# Fitting a minibinder to a nuclear transport factor 2 family protein

The site on this nuclear transport factor 2 family protein posed a mixed chemical problem. Aspartates and glutamates lay close to tryptophans and a methionine, so a binder had to cover nonpolar surface while accommodating charges that are costly to strip of water.

Target sequence: MTIQTTRLSDPAVRAFVAAVNAHDREAFRALLAPGATMADDGDDRNLDQWIDQEIFSSNGHMEVDNESNGGRALIARYRNDTWGEMRTRWDFTVDEDGRIARFETGQA

Starting 77-residue minibinder: MTRYEFIRAKFMKEFPESEETVDMMVASIRKLVEKYSDSTAAEVLRRFRKVLKKEGVKLTFGMLGFIQNQIAKLLAE

This is the structural model for those sequences.
């Protein structure tokens, strides 16, 4: 059952999902803390390269099915043009300024 | 084209400078699908992930999802 983006509990995570689904590179980068990091399948990646490949150049889209940890953990059906649709987990670390310092994703 | 040729072409498109690794991955998928033909795609993928770990290969969630879907189709043949 899909949770609409506007109903997500954490404001930073809500903005993250909105920026992904709108393919808004500028809004997405504005959400990130300086020096933000990410991991995919447990391995740290080059964040700028990863978001370009998996989201922005490939029409990434996520539909959130579950949130936990105050909205900083998600289960979502993620799809892009390159690889198709899969069930994914997302975990966010948000700093004191309300920016995303780190996100981790992988198959759920 | 065969499904293995399709998988190889997809990997080569995304990793054009990594032909040796791509060929190892495709061969491993073939071997595992043949050996575990009565298993689920998720179980075959789990074994493939162990091969990737041993070889130091790190795939994104999208690639792993694609591989699982292709394994499911191979098992259904």
């Amino acid at each position: 059952m899909t949770i609409q983006t506007t109903r997500l509990s954490d404001p930073a995570v809500r903005a993250f999902v909105a920026a992904v689904n709108a393919h808004d590179r500028e809004a997405f980068r504005a959400l990130l803390a300086p020096g933000a990091t990410m991991a995919d399948d447990g391995d740290d990646r080059n964040l700028d390269q990863w978001i370009d490949q998996e989201i922005f150049s490939s029409n990434g889209h996520m539909e959130v099915d579950n949130e936990s940890n105050g909205g900083r953990a998600l289960i979502a059906r993620y799809r892009n043009d390159t690889w198709g649709e899969m069930r994914t987990r997302w975990d966010f670390t948000v700093d004191e300024d309300g920016r995303i310092a780190r996100f981790e994703t992988g198959q759920a | 084209m065969t499904r293995y040729e399709f998988i190889r072409a997809k990997f080569m498109k995304e990793f054009p400078e990594s032909e040796e690794t791509v060929d190892m991955m495709v061969a491993s998928i073939r071997k595992l699908v043949e050996k575990y033909s009565d298993s689920t795609a998720a179980e075959v993928l789990r074994r493939f992930r162990k091969v990737l770990k041993k070889e130091g290969v790190k795939l994104t969630f999208g690639m792993l999802g694609f591989i699982q879907n292709q394994i499911a189709k191979l098992l259904a043949e």

All structures and binding effects described here were computed, and none was measured. Each mutation was made in the binder and compared with the baseline, the best design up to that point.

## Trial 1: F61D

F61, on binder helix 4, made a backbone hydrogen bond to target D40 and sat in a pocket that included W50, Y78, M86 and W90. The verdict on F61D was a large predicted loss. The variant could not be placed reliably, probably because a carboxylate was unwelcome in a largely nonpolar pocket beside another acid.

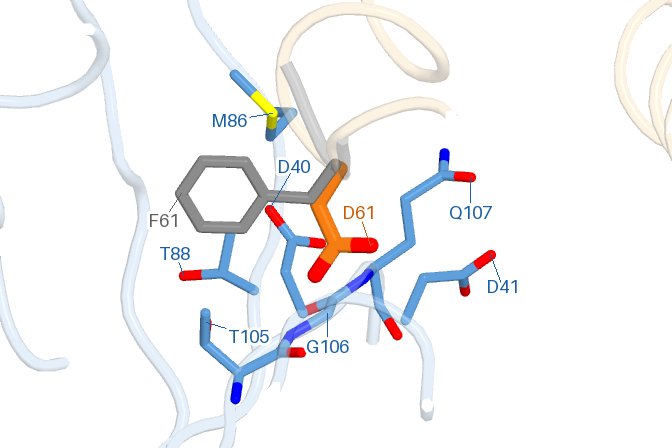
F61D laid onto the earlier pose, with the old side chain gray, the new one orange, and target D40, M86 and T88 among the residues in blue. Here and below, any dashes link polar atoms that lie close in one sampled model; the text goes by what most predictions agree on, which may be fewer bonds.

## Trial 2: R49V

Binder R49, on helix 3, formed a salt bridge with target D41. With R49V, predicted binding deteriorated sharply versus the baseline. No convincing complex emerged, suggesting that the charge pair helped anchor the binder.

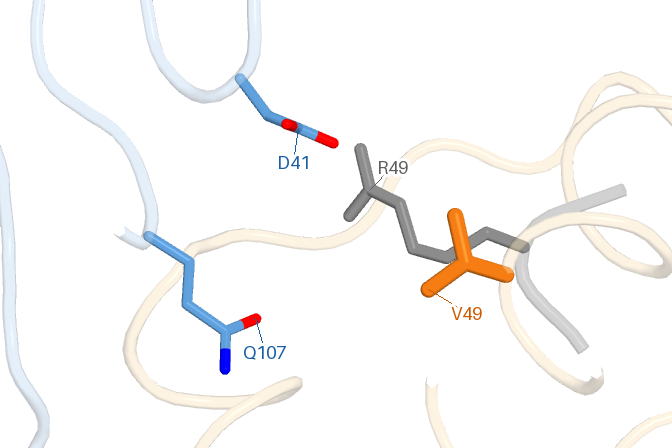
R49V beside target D41 and Q107.

## Trial 3: Q68F

Q68, on binder helix 4, hydrogen-bonded to target Q107. Judged against the baseline, Q68F conferred much weaker predicted binding. The binding mode became uncertain, plausibly because a bulky ring could not replace the amide's hydrogen bond.

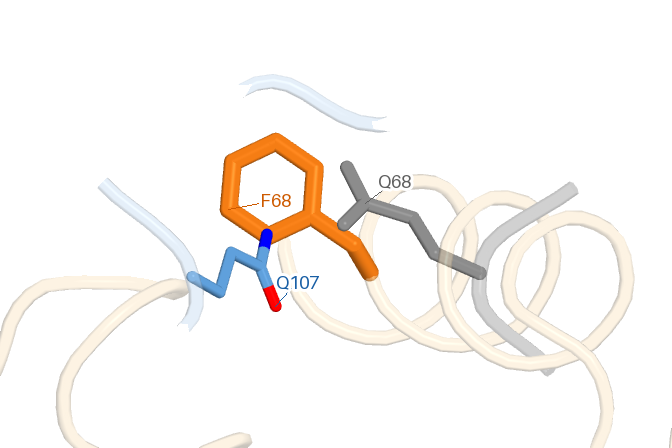
Q68F beside target Q107.

## Trial 4: M63A

Binder M63, on helix 4, rested against W83 in a target loop. M63A came out as a large predicted gain and became the baseline. Alanine still touched the tryptophan, so the methionine may have been needless bulk where a small, helix-favoring residue sufficed.

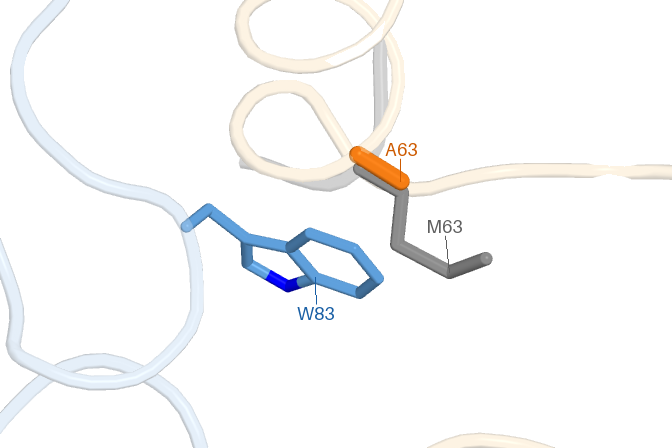
M63A beside target W83.

## Trial 5: E14D

E14, on binder helix 1, lay against target T82 and W83. With E14D, modelled binding fell below the baseline. Aspartate kept both partners, leaving the loss unexplained by contacts, though its poorer helix propensity may have contributed.

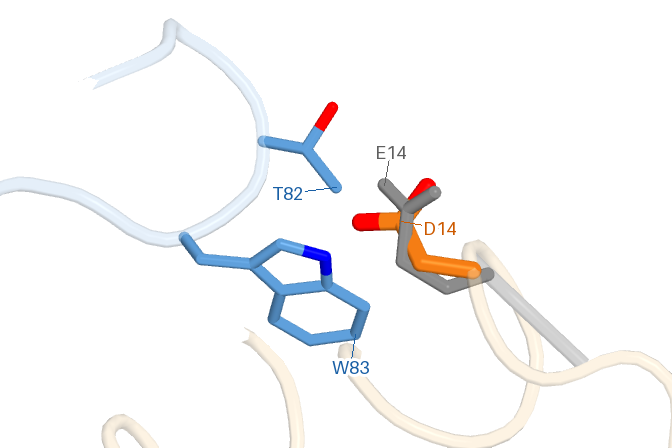
E14D with target T82 and W83.

## Trial 6: F15L

Binder loop residue F15 also leaned on target W83. Relative to the baseline, F15L improved predicted binding and was carried forward. Leucine kept that contact, while target E54 gained a hydrogen bond from binder T60 and packing from binder F61. The smaller side chain perhaps let the interface settle more closely.

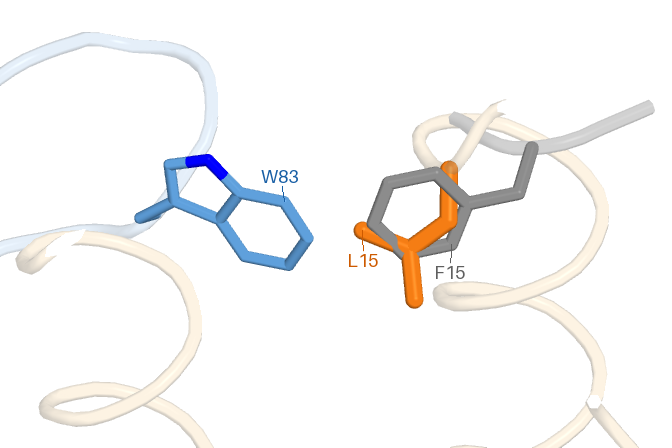
F15L beside target W83.

## Trial 7: E14Y

Binder E14, still against target T82 and W83, was next changed to tyrosine. The verdict was a predicted gain, and E14Y joined the baseline. The partners stayed the same, although binder F61 lost touch with target E54. An aromatic ring probably covered the tryptophan's loop better than either acid.

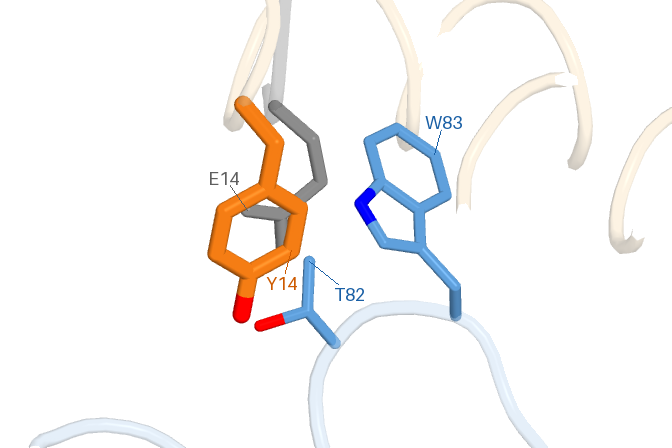
E14Y with target T82 and W83.

## Trial 8: L59W

L59, in a binder loop, hydrogen-bonded through its backbone to target R45. With L59W, predicted binding dropped far below the baseline. No dependable pose remained, and the indole may have been too large for the loop to keep its backbone aligned.

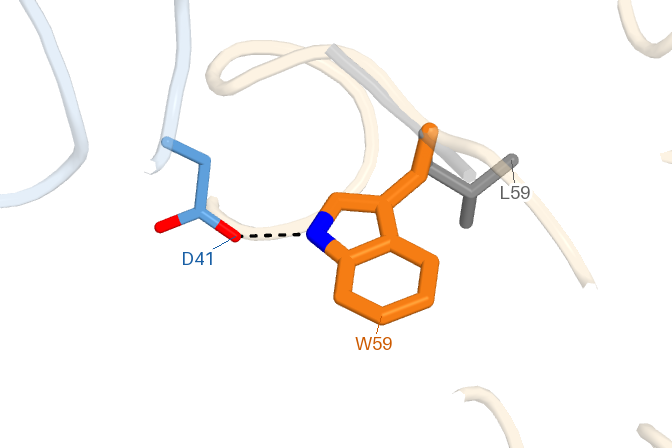
L59W near target D41.

## Trial 9: F61T

Binder F61 still filled the pocket lined by target W50, Y78 and W90, with its backbone bonded to target D40. Judged against the baseline, F61T conferred better predicted binding and was kept. Threonine gave up the aromatic contacts but retained the backbone bond, added a second hydrogen bond to D40, and touched target G106 and Q107. That glutamine gained a bond from binder R49 and lost contact with binder L64. Well-placed polar interactions apparently outweighed filling the pocket.

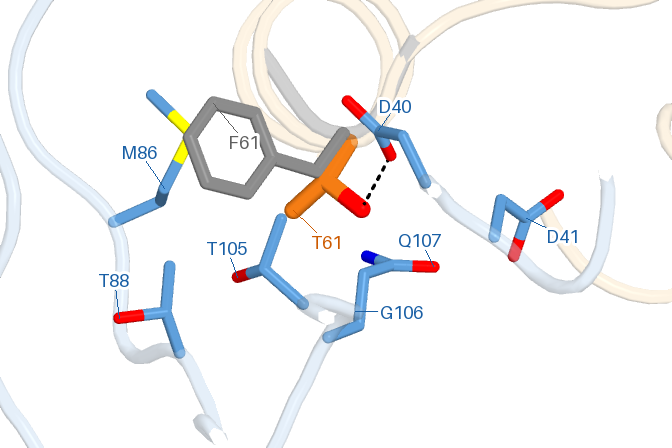
F61T with target D40, T88, G106 and Q107.

## Trial 10: T60H

Binder loop residue T60 rested on target D40. T60H came out about neutral in the prediction and was not adopted. Histidine instead reached target R45, W50 and E54, hydrogen-bonding to the last, in what seemed an even exchange.

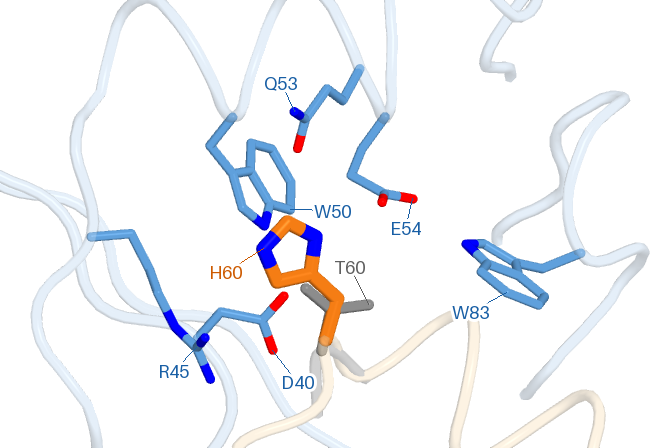
T60H with target D40, R45, W50 and E54.

## Trial 11: L15V

Binder L15 contacted target W83. With L15V, predicted binding held roughly steady, and leucine stayed. Valine only grazed the indole, suggesting that avoiding phenylalanine's bulk mattered more here than close contact.

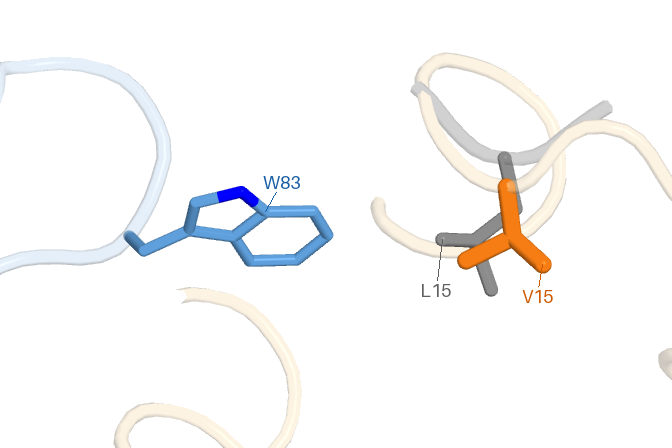
L15V near target W83.

## Trial 12: T61Y

Binder T61 bonded to target D40 through both backbone and side chain, and touched G106 and Q107. Against that baseline, T61Y gave much poorer predicted binding. Tyrosine kept the backbone bond and reached target W50, M86 and T88, but the side-chain bond disappeared and binder L64 left target D41. A rigid, hydroxyl-tipped ring may have shifted the helix unfavorably.

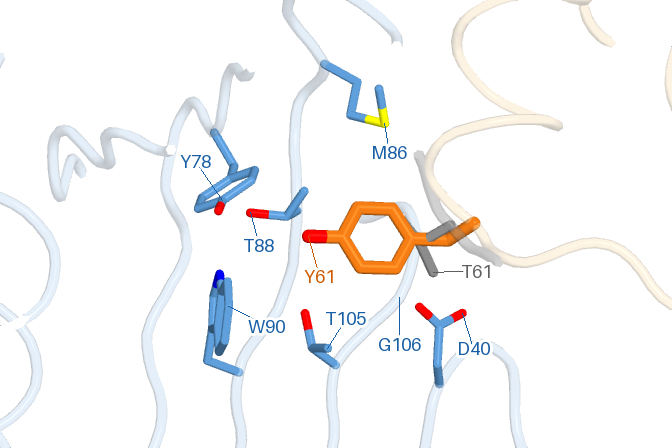
T61Y with target D40, Y78, M86 and W90.

## Trial 13: F66V

F66, on binder helix 4, pressed against target W83. The verdict on F66V was a large predicted loss. Valine still met the tryptophan, but binder N69 lost its hydrogen bond to the backbone of target E85. The phenyl ring probably supported this part of the interface better than a short, branched side chain could.

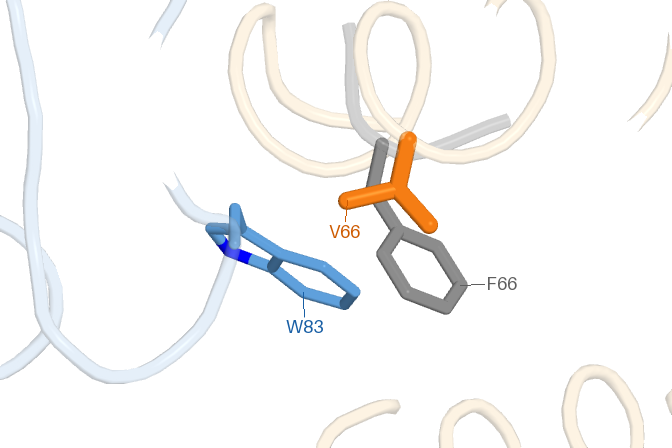
F66V beside target W83.

## Trial 14: T61M

Binder T61, the hydrogen-bonding partner of target D40, was changed to methionine. Predicted binding stayed about level with the baseline, which kept threonine. Methionine held the backbone bond and reached target W50, Y78 and W90, while binder L64 regained target Q107. Flexible nonpolar packing seemingly repaid the missing side-chain bond in a way that rigid rings had not.

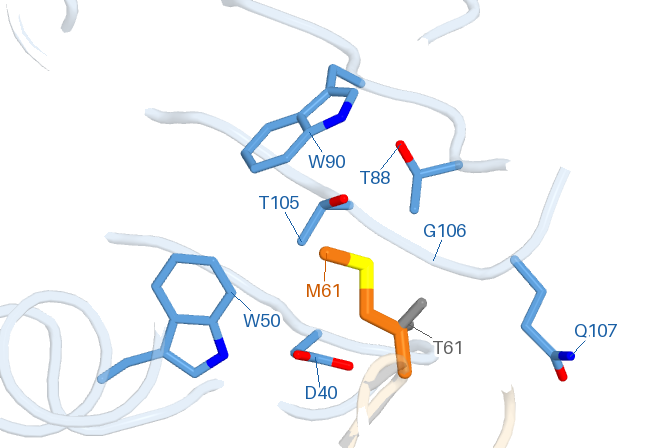
T61M with target D40, W50, W90 and Q107.

## Trial 15: L59Y

Binder L59 still offered its backbone to target R45. Compared with the baseline, L59Y weakened predicted binding. Tyrosine kept that bond and added one to target D41, and binder K53 and T60 made new polar contacts. However, binder K58 lost its salt bridge to target D43, and binder R49 its bond to target Q107. As with tryptophan, a large ring appeared to disturb the loop's fit.

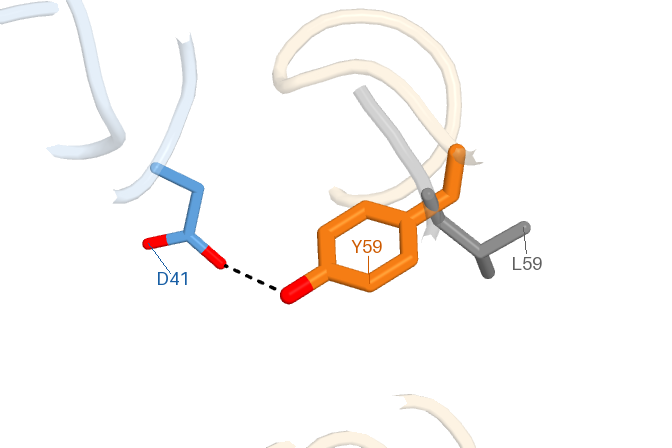
L59Y beside target D41.

## Trial 16: L45P

L45, on binder helix 3, only brushed target Q107. L45P registered as a predicted loss. Proline made no consistent target contact and, lacking a backbone NH, probably disrupted the helix carrying binder R49.

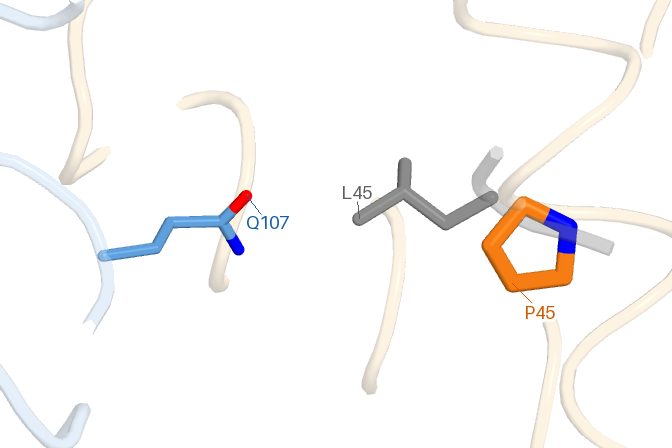
L45P near target Q107.

## Trial 17: G62S

G62, on binder helix 4, made marginal contact with target E54, W83 and M86. With G62S, computed binding was essentially unchanged, so glycine remained. Serine bonded to target E54 and touched W83, but gains here and nearby were perhaps offset as binder R49 and T61 lost their contacts with target Q107.

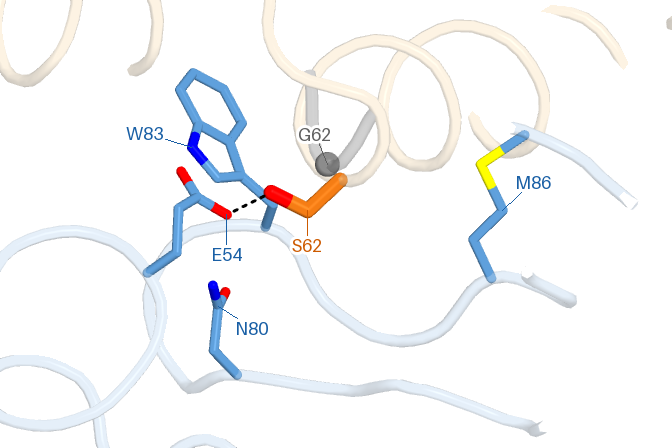
G62S with target E54, N80, W83 and M86.

## Trial 18: G62Y

The same lightly engaged binder glycine was changed to tyrosine. Judged against the baseline, G62Y diminished predicted binding. The ring met a broad patch including target W50, Y78, W83 and M86, so the contacts alone did not explain the loss. Crowding was one possibility.

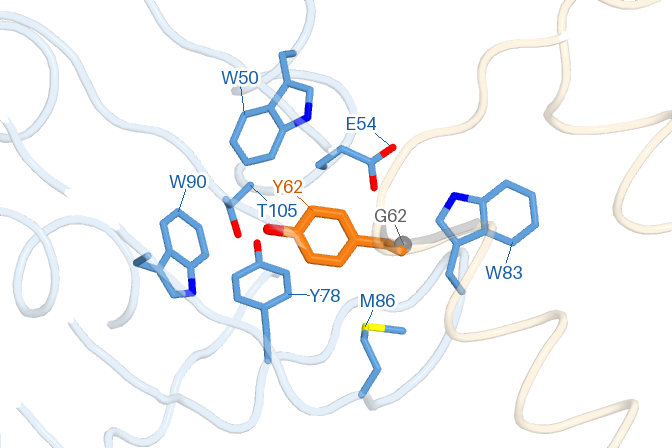
G62Y with target W50, E54, Y78, W83 and M86.

## Trial 19: L64K

Binder L64, on helix 4, lay against target D41. The verdict on L64K was a large predicted loss. Lysine formed a salt bridge with that aspartate, but binder R49 and T61 lost target Q107, and binder K10 lost target W83. A second positive charge may have competed with the arginine already paired there.

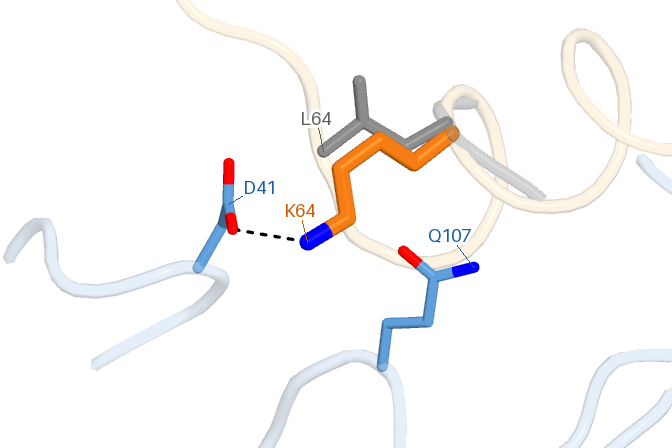
L64K with target D41 and Q107.

## The best design and what the target wanted

The top-ranked variant carried E14Y+F15L+F61T+M63A and was predicted to bind far better than the start, with a confidently modelled interface.

Final sequence: MTRYEFIRAKFMKYLPESEETVDMMVASIRKLVEKYSDSTAAEVLRRFRKVLKKEGVKLTTGALGFIQNQIAKLLAE

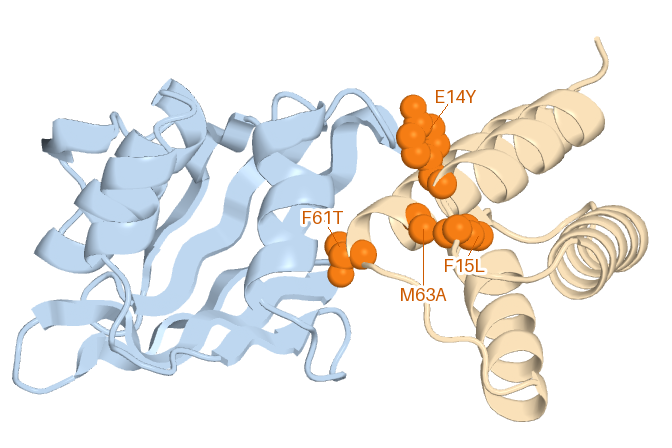
The whole final complex, with the target pale blue, the binder pale orange and the side chains that differ from the start as orange spheres.

Around target W83, the predictions favored side chains sized to their positions: tyrosine at binder 14, phenylalanine at 66, leucine or valine at 15, alanine at 63, and glycine or serine at 62. Binder position 61 did best with its backbone bonded to target D40 and either a hydrogen-bonding threonine or a flexible, pocket-filling methionine.

Along the polar edge, the predictions favored keeping binder R49 paired with target D41, binder Q68 bonded to target Q107, and leucines at binder 59 and 64. They disfavored aromatic rings at binder 59, 61, 62 and 68, aspartate at 14 or 61, lysine at 64, and proline at 45. Extra contacts alone were a poor guide to predicted binding, especially when they displaced existing ones.